Client: The target is a virus D5 protein-like sequence from an unclassified Butyrivibrio, possibly a single domain. The site spans helix, strand and loop residues, and the binder is an antibody Fv.

Target: MDFFESDGYIVFDENAITTTKYLYEAYRRWGEDNLVKIRSESSFSKEVRQRADKLGITYMKNASIEGKSTQGYKGIYAKHIMIMLLMPWEYK

Starting design: VH: EVQLVQSGAEVKKPGSSVKVSCKASGGTFRYAYINWVRQAPGQGLEWMGGIDTYDGDTNYAQKFQGRVTITADESTSTAYMELSSLRSEDTAVYFCARSFPFIGGGFEIWGQGTMVTVSS VL: QSVLTQPPSASGTPGLRVTISCSGSSSIFDNGFINWYQHLPGTAPKLLIHSNNRRASGVPDRFSGSKSGTSASLAISGLQSEDEADYYCAASDSSSDSKVFGGGTKLTVL

Co-folded model of the target and the binder:
Amino acid sequence: MDFFESDGYIVFDENAITTTKYLYEAYRRWGEDNLVKIRSESSFSKEVRQRADKLGITYMKNASIEGKSTQGYKGIYAKHIMIMLLMPWEYK
Amino acid sequence: EVQLVQSGAEVKKPGSSVKVSCKASGGTFRYAYINWVRQAPGQGLEWMGGIDTYDGDTNYAQKFQGRVTITADESTSTAYMELSSLRSEDTAVYFCARSFPFIGGGFEIWGQGTMVTVSS
Amino acid sequence: QSVLTQPPSASGTPGLRVTISCSGSSSIFDNGFINWYQHLPGTAPKLLIHSNNRRASGVPDRFSGSKSGTSASLAISGLQSEDEADYYCAASDSSSDSKVFGGGTKLTVL
Repeated sequence: MDFFESDGYIVFDENAITTTKYLYEAYRRWGEDNLVKIRSESSFSKEVRQRADKLGITYMKNASIEGKSTQGYKGIYAKHIMIMLLMPWEYK
Repeated sequence: EVQLVQSGAEVKKPGSSVKVSCKASGGTFRYAYINWVRQAPGQGLEWMGGIDTYDGDTNYAQKFQGRVTITADESTSTAYMELSSLRSEDTAVYFCARSFPFIGGGFEIWGQGTMVTVSS
Repeated sequence: QSVLTQPPSASGTPGLRVTISCSGSSSIFDNGFINWYQHLPGTAPKLLIHSNNRRASGVPDRFSGSKSGTSASLAISGLQSEDEADYYCAASDSSSDSKVFGGGTKLTVL
């Protein structure tokens, strides 16, 4: 499984943060597009937490995202969602 | 190009309700977070609440809890903000603005604003 | 009262540099993102800076942002007459499950 090496679904960026639900949505979309059987959200979340240090991302139990305290990862975002929203933002 | 277009100005009596619409075009409505911000005459910007269009999850400023209802209709790419029990101090320009749940939370796309006047 | 504190006014001279401060609690600033908006009367606000120090698309590089401790700063260099506007800092506040704006700063260009 090479979701974290995918070109088009995620981007590593130290100034980004995403919810666990949106990271899983990106993973689910990647599996559908590549005809790969996907893990459950709980199994995927366990793997992400185990690999977080090697991936250079930080698990946050109480991340402040959109005014809410929620579970998330700092250092990553869902690229395909950005593209679907027509976000031309460049992070400088 | 992504745009947010709001419904027109309204004049309301105290005690009534107002429902302002915010229609998105030029991009996907899903995965957006639609925020509502108001500005009363001579005052600053005030966040009222928002909705995650992915799952309909809402978040309201405590000041407006119980009076504000924010909804979204994906089939028409339109968000709504309804404010009830209107008072004269609710006279303001109401803006909708799109933010993203995983990039800083900035409101990059704004509607043009809707003037709501509450008069006795 | 706003949980983000800004000076109510600031002034600057054309061609020079001005800064606008924004301060608040550790609940907002620790691991938080500070955004800055320009608001010209009669228009919608415009995002200038997001994620503490990142310029929004189309914003000139004479606008910059920084964050340190429980304070953030918007700097405008090469000040121009069209920069006369209201400026707001903003952030998520997880302690109240809300988003907040500072009280705003009216910038006068003299």

Consultant: All structures and outcomes here are computed predictions, with no binding measurements behind them. Numbering runs sequentially along each chain. Binder residues are marked heavy or light, and unmarked ones belong to the target.

Client: What happens with heavy G26Q/S99M and light D93E? Heavy S99 hydrogen-bonds to target E66, heavy G26 grazes L86, and light D93 brushes S64 and G67.

Consultant: The variant ranks far lower than the start, with no reliable pose. Methionine cannot replace serine's hydrogen bond, though any of the replacements could be responsible.

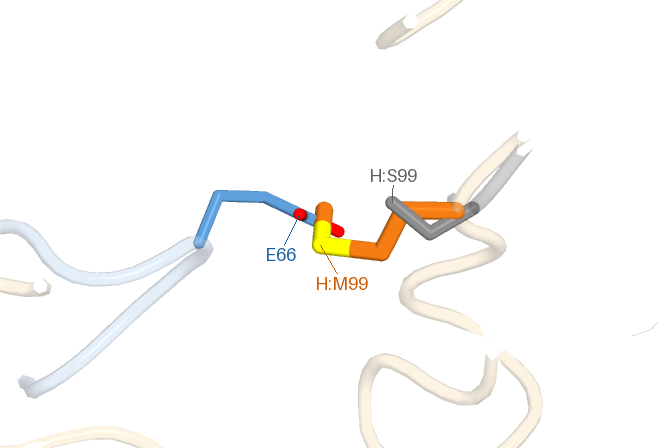
Heavy S99M near target E66, overlaid on the earlier pose, with the old side chain gray, the new orange and target residues blue. The close-ups each come from a single predicted structure, whose polar contacts are dashed; the description keeps to bonds found in a majority of the models.

Client: And heavy Y31V? The tyrosine lies against target Y22, E25, I81 and M84, and hydrogen-bonds to E25.

Consultant: The modelled interaction gets weaker. Valine touches only I81 and L85, and probably lacks the reach and the hydroxyl needed to engage the helix at E25.

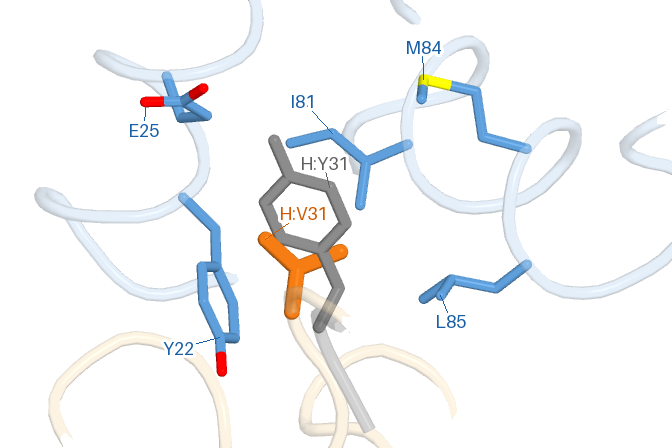
Heavy Y31V with target Y22, E25, I81, M84 and L85.

Client: What about heavy Y31D/Y33N/F100Y? Besides that same tyrosine, it changes heavy Y33, against target E66, and heavy F100, against L85 and M87.

Consultant: This is predicted to diminish binding sharply, and no dependable pose emerges. Aspartate might repel E25, but its effect cannot be separated from the others.

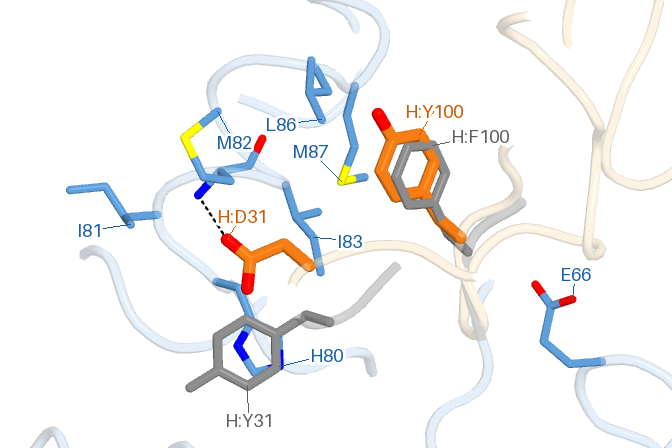
Heavy Y31D/F100Y with target residues including E66, I81 and M87.

Client: How does light D93N fare alone, given that the aspartate only skims target S64 and G67?

Consultant: It ranks far lower and cannot be placed with confidence. Such faint contacts don't explain the loss; perhaps the aspartate supports its own loop's shape.

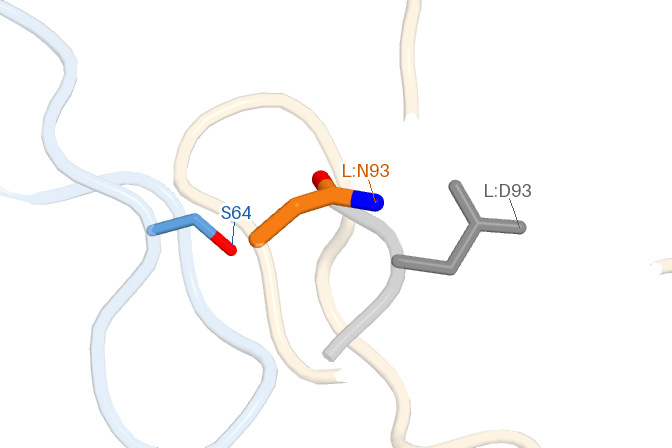
Light D93N near target S64, overlaid on the earlier pose.

Client: Take heavy Y54L with light S94T. The tyrosine touches target K21 and Y22 and hydrogen-bonds to E25, while the serine touches S64.

Consultant: The modelled interaction gets stronger, making this the best design so far. Leucine rests against K21, Y22 and E25, threonine keeps S64, and heavy D52 gains packing against Y22. Leucine may fit the helix more snugly, although either replacement could supply the gain.

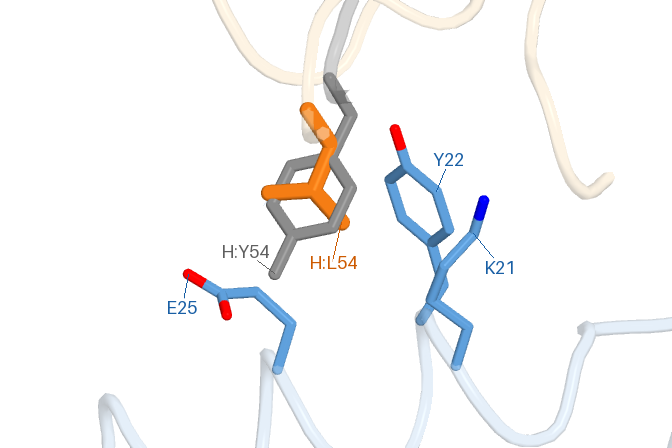
Heavy Y54L with target K21, Y22 and E25.

Client: Building on that, what does heavy N59D do? The asparagine bonds to the backbone of target E66 and touches K68.

Consultant: It ranks lower. Aspartate forms a salt bridge with K68 but sits near the negative E66, and heavy S99 loses its bond to E66. Repulsion probably outweighs the new attraction.

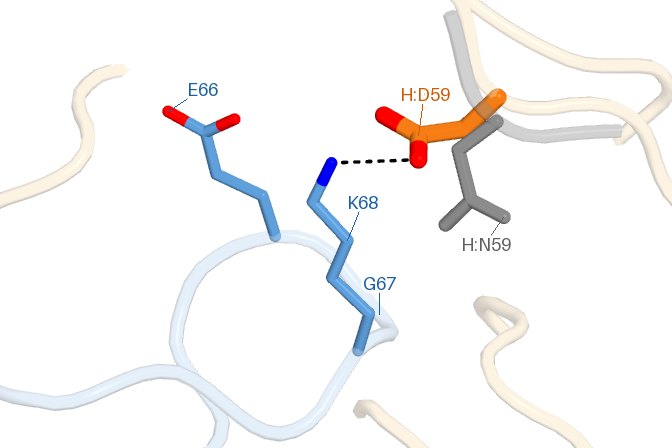
Heavy N59D with target E66, G67 and K68.

Client: And heavy Y31K/F102N? Heavy Y31 bonds to target E25 amid its packing contacts. Heavy F102 touches T18, Y22, Y77, I81 and M82, and pairs backbones with I17.

Consultant: Predicted binding falls steeply. The pose shifts, with lysine bridging to E25 but nearing the positive R28. Asparagine keeps Y77 and bonds to the A78 backbone. Lost aromatic packing and charge repulsion may both contribute.

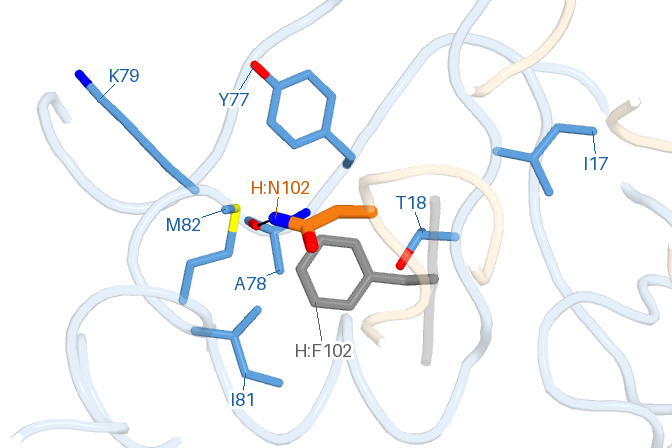
Heavy F102N with target residues including I17, Y77 and A78.

Client: What of heavy D57N with light N31V/S98K? In that order, the old residues form a salt bridge with target K68, touch M60 and pair backbones with G67.

Consultant: The variant ranks much lower, without a trustworthy pose. Removing the charge that meets K68 is one plausible cause.

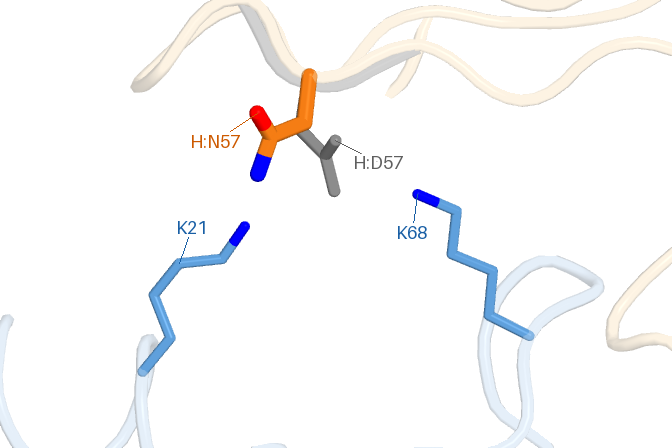
Heavy D57N with target K21 and K68, overlaid on the earlier pose.

Client: Consider heavy D52E/P101D with light K99V. Heavy D52 bridges to target K21 and bonds to Y22, heavy P101 touches Y22, and light K99 bridges to E66.

Consultant: The modelled interaction gets far weaker, and the placement is uncertain. Removing a positive partner of E66 while adding an acid to CDR-H3 could be costly, as could lengthening heavy D52.

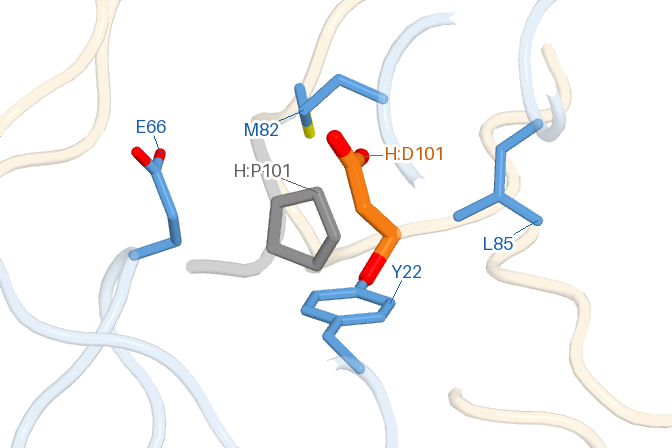
Heavy P101D with target Y22, E66, M82 and L85.

Client: And light S57L, where serine touches target P88?

Consultant: The ranking is essentially unchanged, so serine stays. Leucine also touches P88, and its extra bulk apparently adds nothing.

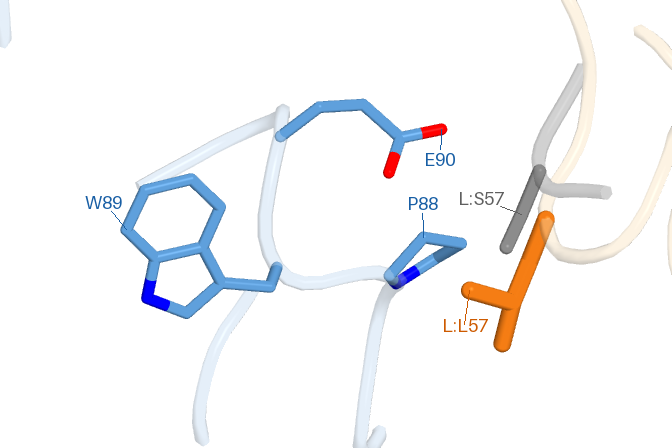
Light S57L with target P88, W89 and E90.

Client: How about heavy R98Y/I103D? The arginine lies against target L85 and bonds to its backbone; the isoleucine grazes I17, M82 and Y91.

Consultant: The pair is predicted to diminish binding greatly. Tyrosine finds no lasting contact, while aspartate bonds to Y91. Contacts with M84, K68 and M87 disappear elsewhere, suggesting a disturbance beyond the replaced residues.

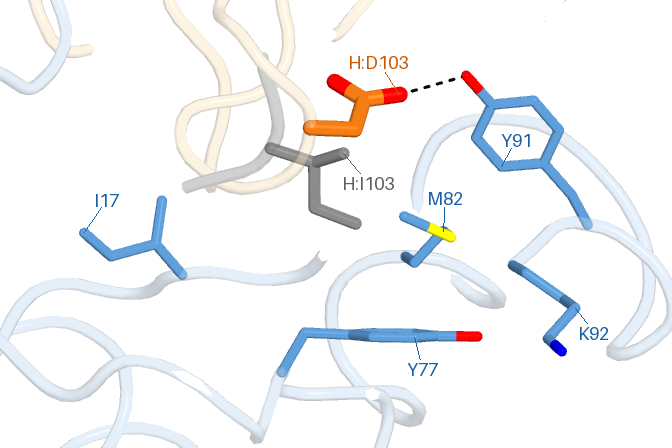
Heavy I103D with target residues including I17, M82 and Y91.

Client: What follows from heavy L54F with light S92E? The leucine touches target K21, Y22 and E25, and the serine bonds to the G67 backbone.

Consultant: That variant ranks lower. Phenylalanine loses K21, and glutamate bonds to the E66 and G67 backbones but brings its charge close to E66. A poorer fit on the helix or repulsion could explain it.

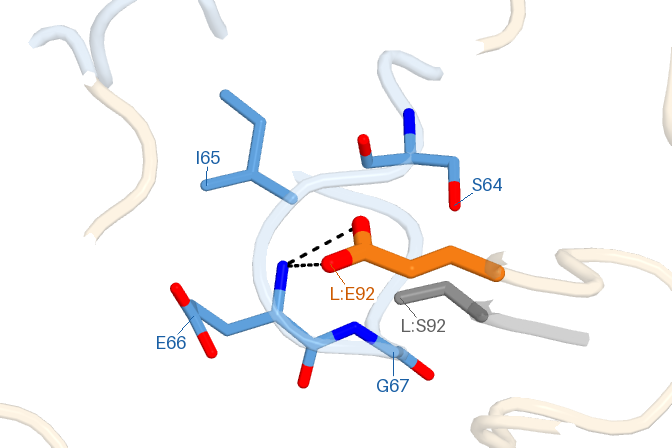
Light S92E with target S64, I65, E66 and G67.

Client: And heavy D52Q with light R54V? The aspartate engages target K21 and Y22; the arginine bridges to D13 and touches N15 and Y91.

Consultant: Modelled binding is much weaker, with no settled pose. Each replacement removes a salt-bridging charge, so either or both may matter.

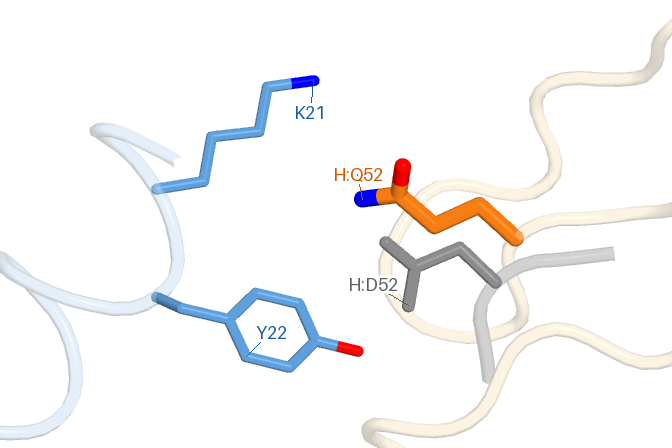
Heavy D52Q with target K21 and Y22.

Client: What does heavy F102Y do? The phenylalanine still pairs backbones with target I17 and sits among T18, Y22, Y77, I81 and M82.

Consultant: It is predicted to boost binding and joins the best design so far. Tyrosine gives up the I17 bond, hydrogen-bonds to D13 and touches A16, Y77 and M82. Heavy P101 now meets I17 and I65, and the heavy F100 backbone bonds to E66. The hydroxyl seems to add a polar anchor while the ring keeps packing.

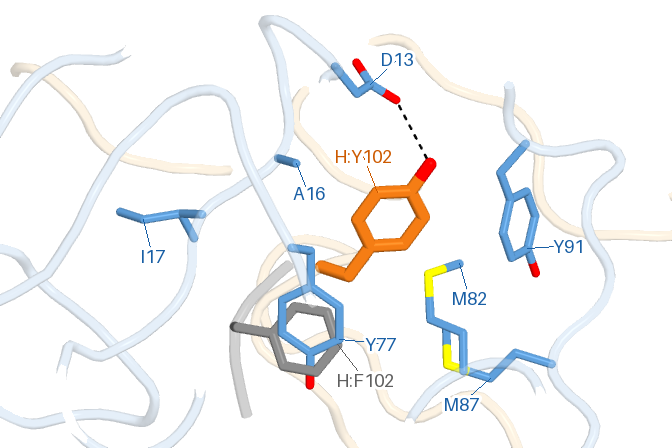
Heavy F102Y with target residues including D13, A16 and Y77, the old binder overlaid on the new pose.

Client: From there, what about heavy Y102H/I103L with light T94L? The tyrosine has those contacts, the isoleucine has no stable partner, and the threonine touches target S64, K68 and S69.

Consultant: It ranks higher, and all three replacements carry forward. In a shifted pose, histidine touches Y77 and restores the I17 backbone pairing, while heavy F100 reaches H80. Heavy L103 has no consistent contact, and light L94 touches S64 and S69. A smaller ring may let the loop reseat, but no single replacement can take the credit.

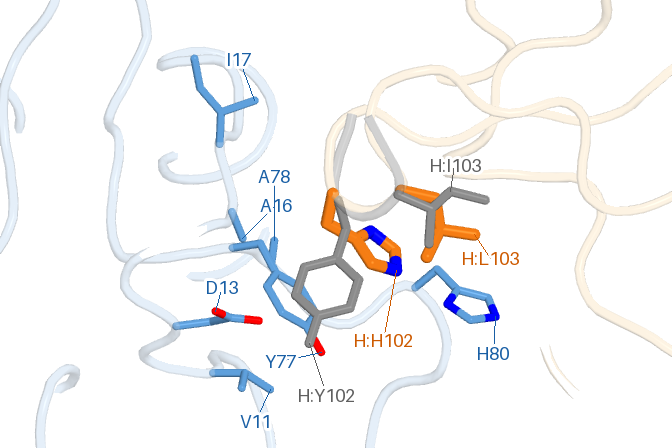
Heavy Y102H/I103L with target residues including I17, Y77 and H80.

Client: And heavy H102I, replacing that histidine at target I17 and Y77?

Consultant: The modelled interaction gets weaker. Isoleucine touches A16, Y77, M82 and M87, but the I17 bond goes, as does heavy F100's contact with H80. A flat ring may suit this spot better than a branched chain.

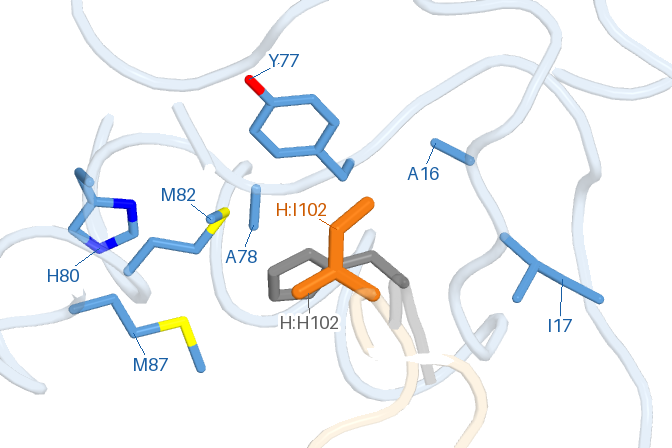
Heavy H102I with target residues including I17, Y77, M82 and M87.

Client: What about heavy Y33N/N59D with light K99R? Heavy Y33 touches target Y22 and E66, heavy N59 bonds to the G67 backbone and touches K68, and light K99 bridges to E66.

Consultant: It ranks far lower and yields no credible pose. All three change the surroundings of the E66 loop, and heavy N59D is unfavorable alone in an earlier design, so it may contribute here.

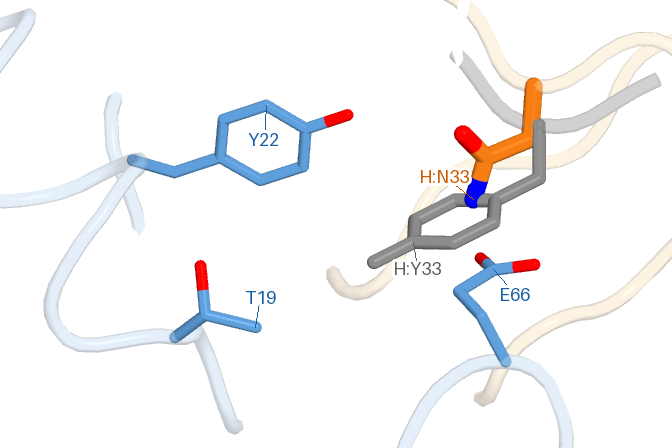
Heavy Y33N with target T19, Y22 and E66.

Client: Which design comes out best overall?

Consultant: The one carrying heavy Y54L/F102H/I103L and light S94L, which ranks far higher than the start.

Final design: VH: EVQLVQSGAEVKKPGSSVKVSCKASGGTFRYAYINWVRQAPGQGLEWMGGIDTLDGDTNYAQKFQGRVTITADESTSTAYMELSSLRSEDTAVYFCARSFPHLGGGFEIWGQGTMVTVSS VL: QSVLTQPPSASGTPGLRVTISCSGSSSIFDNGFINWYQHLPGTAPKLLIHSNNRRASGVPDRFSGSKSGTSASLAISGLQSEDEADYYCAASDLSSDSKVFGGGTKLTVL

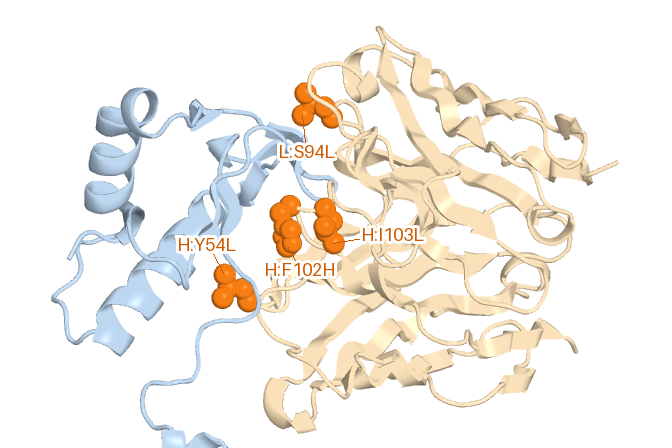
The final complex, with the target pale blue, the binder pale orange and side chains that differ from the start as orange spheres.

Client: So what does this target want from a binder?

Consultant: The predictions favor matched charges: heavy D52 and D55 at target K21, heavy D57 at K68, light K99 at E66 and light R54 at D13. That support comes from contacts and combined replacements, since none is changed alone. Along the target helix, they favor tyrosines at heavy 31 and 33 and probably leucine at heavy 54. Beside target Y77, heavy 102 does best with a ring bearing a polar group.

Around target E66 and G67, they favor small, neutral hydrogen-bonding residues such as heavy N59, heavy S99 and light S92. They argue against adding acids near E66, stripping salt bridges or replacing light D93, however little it touches the target.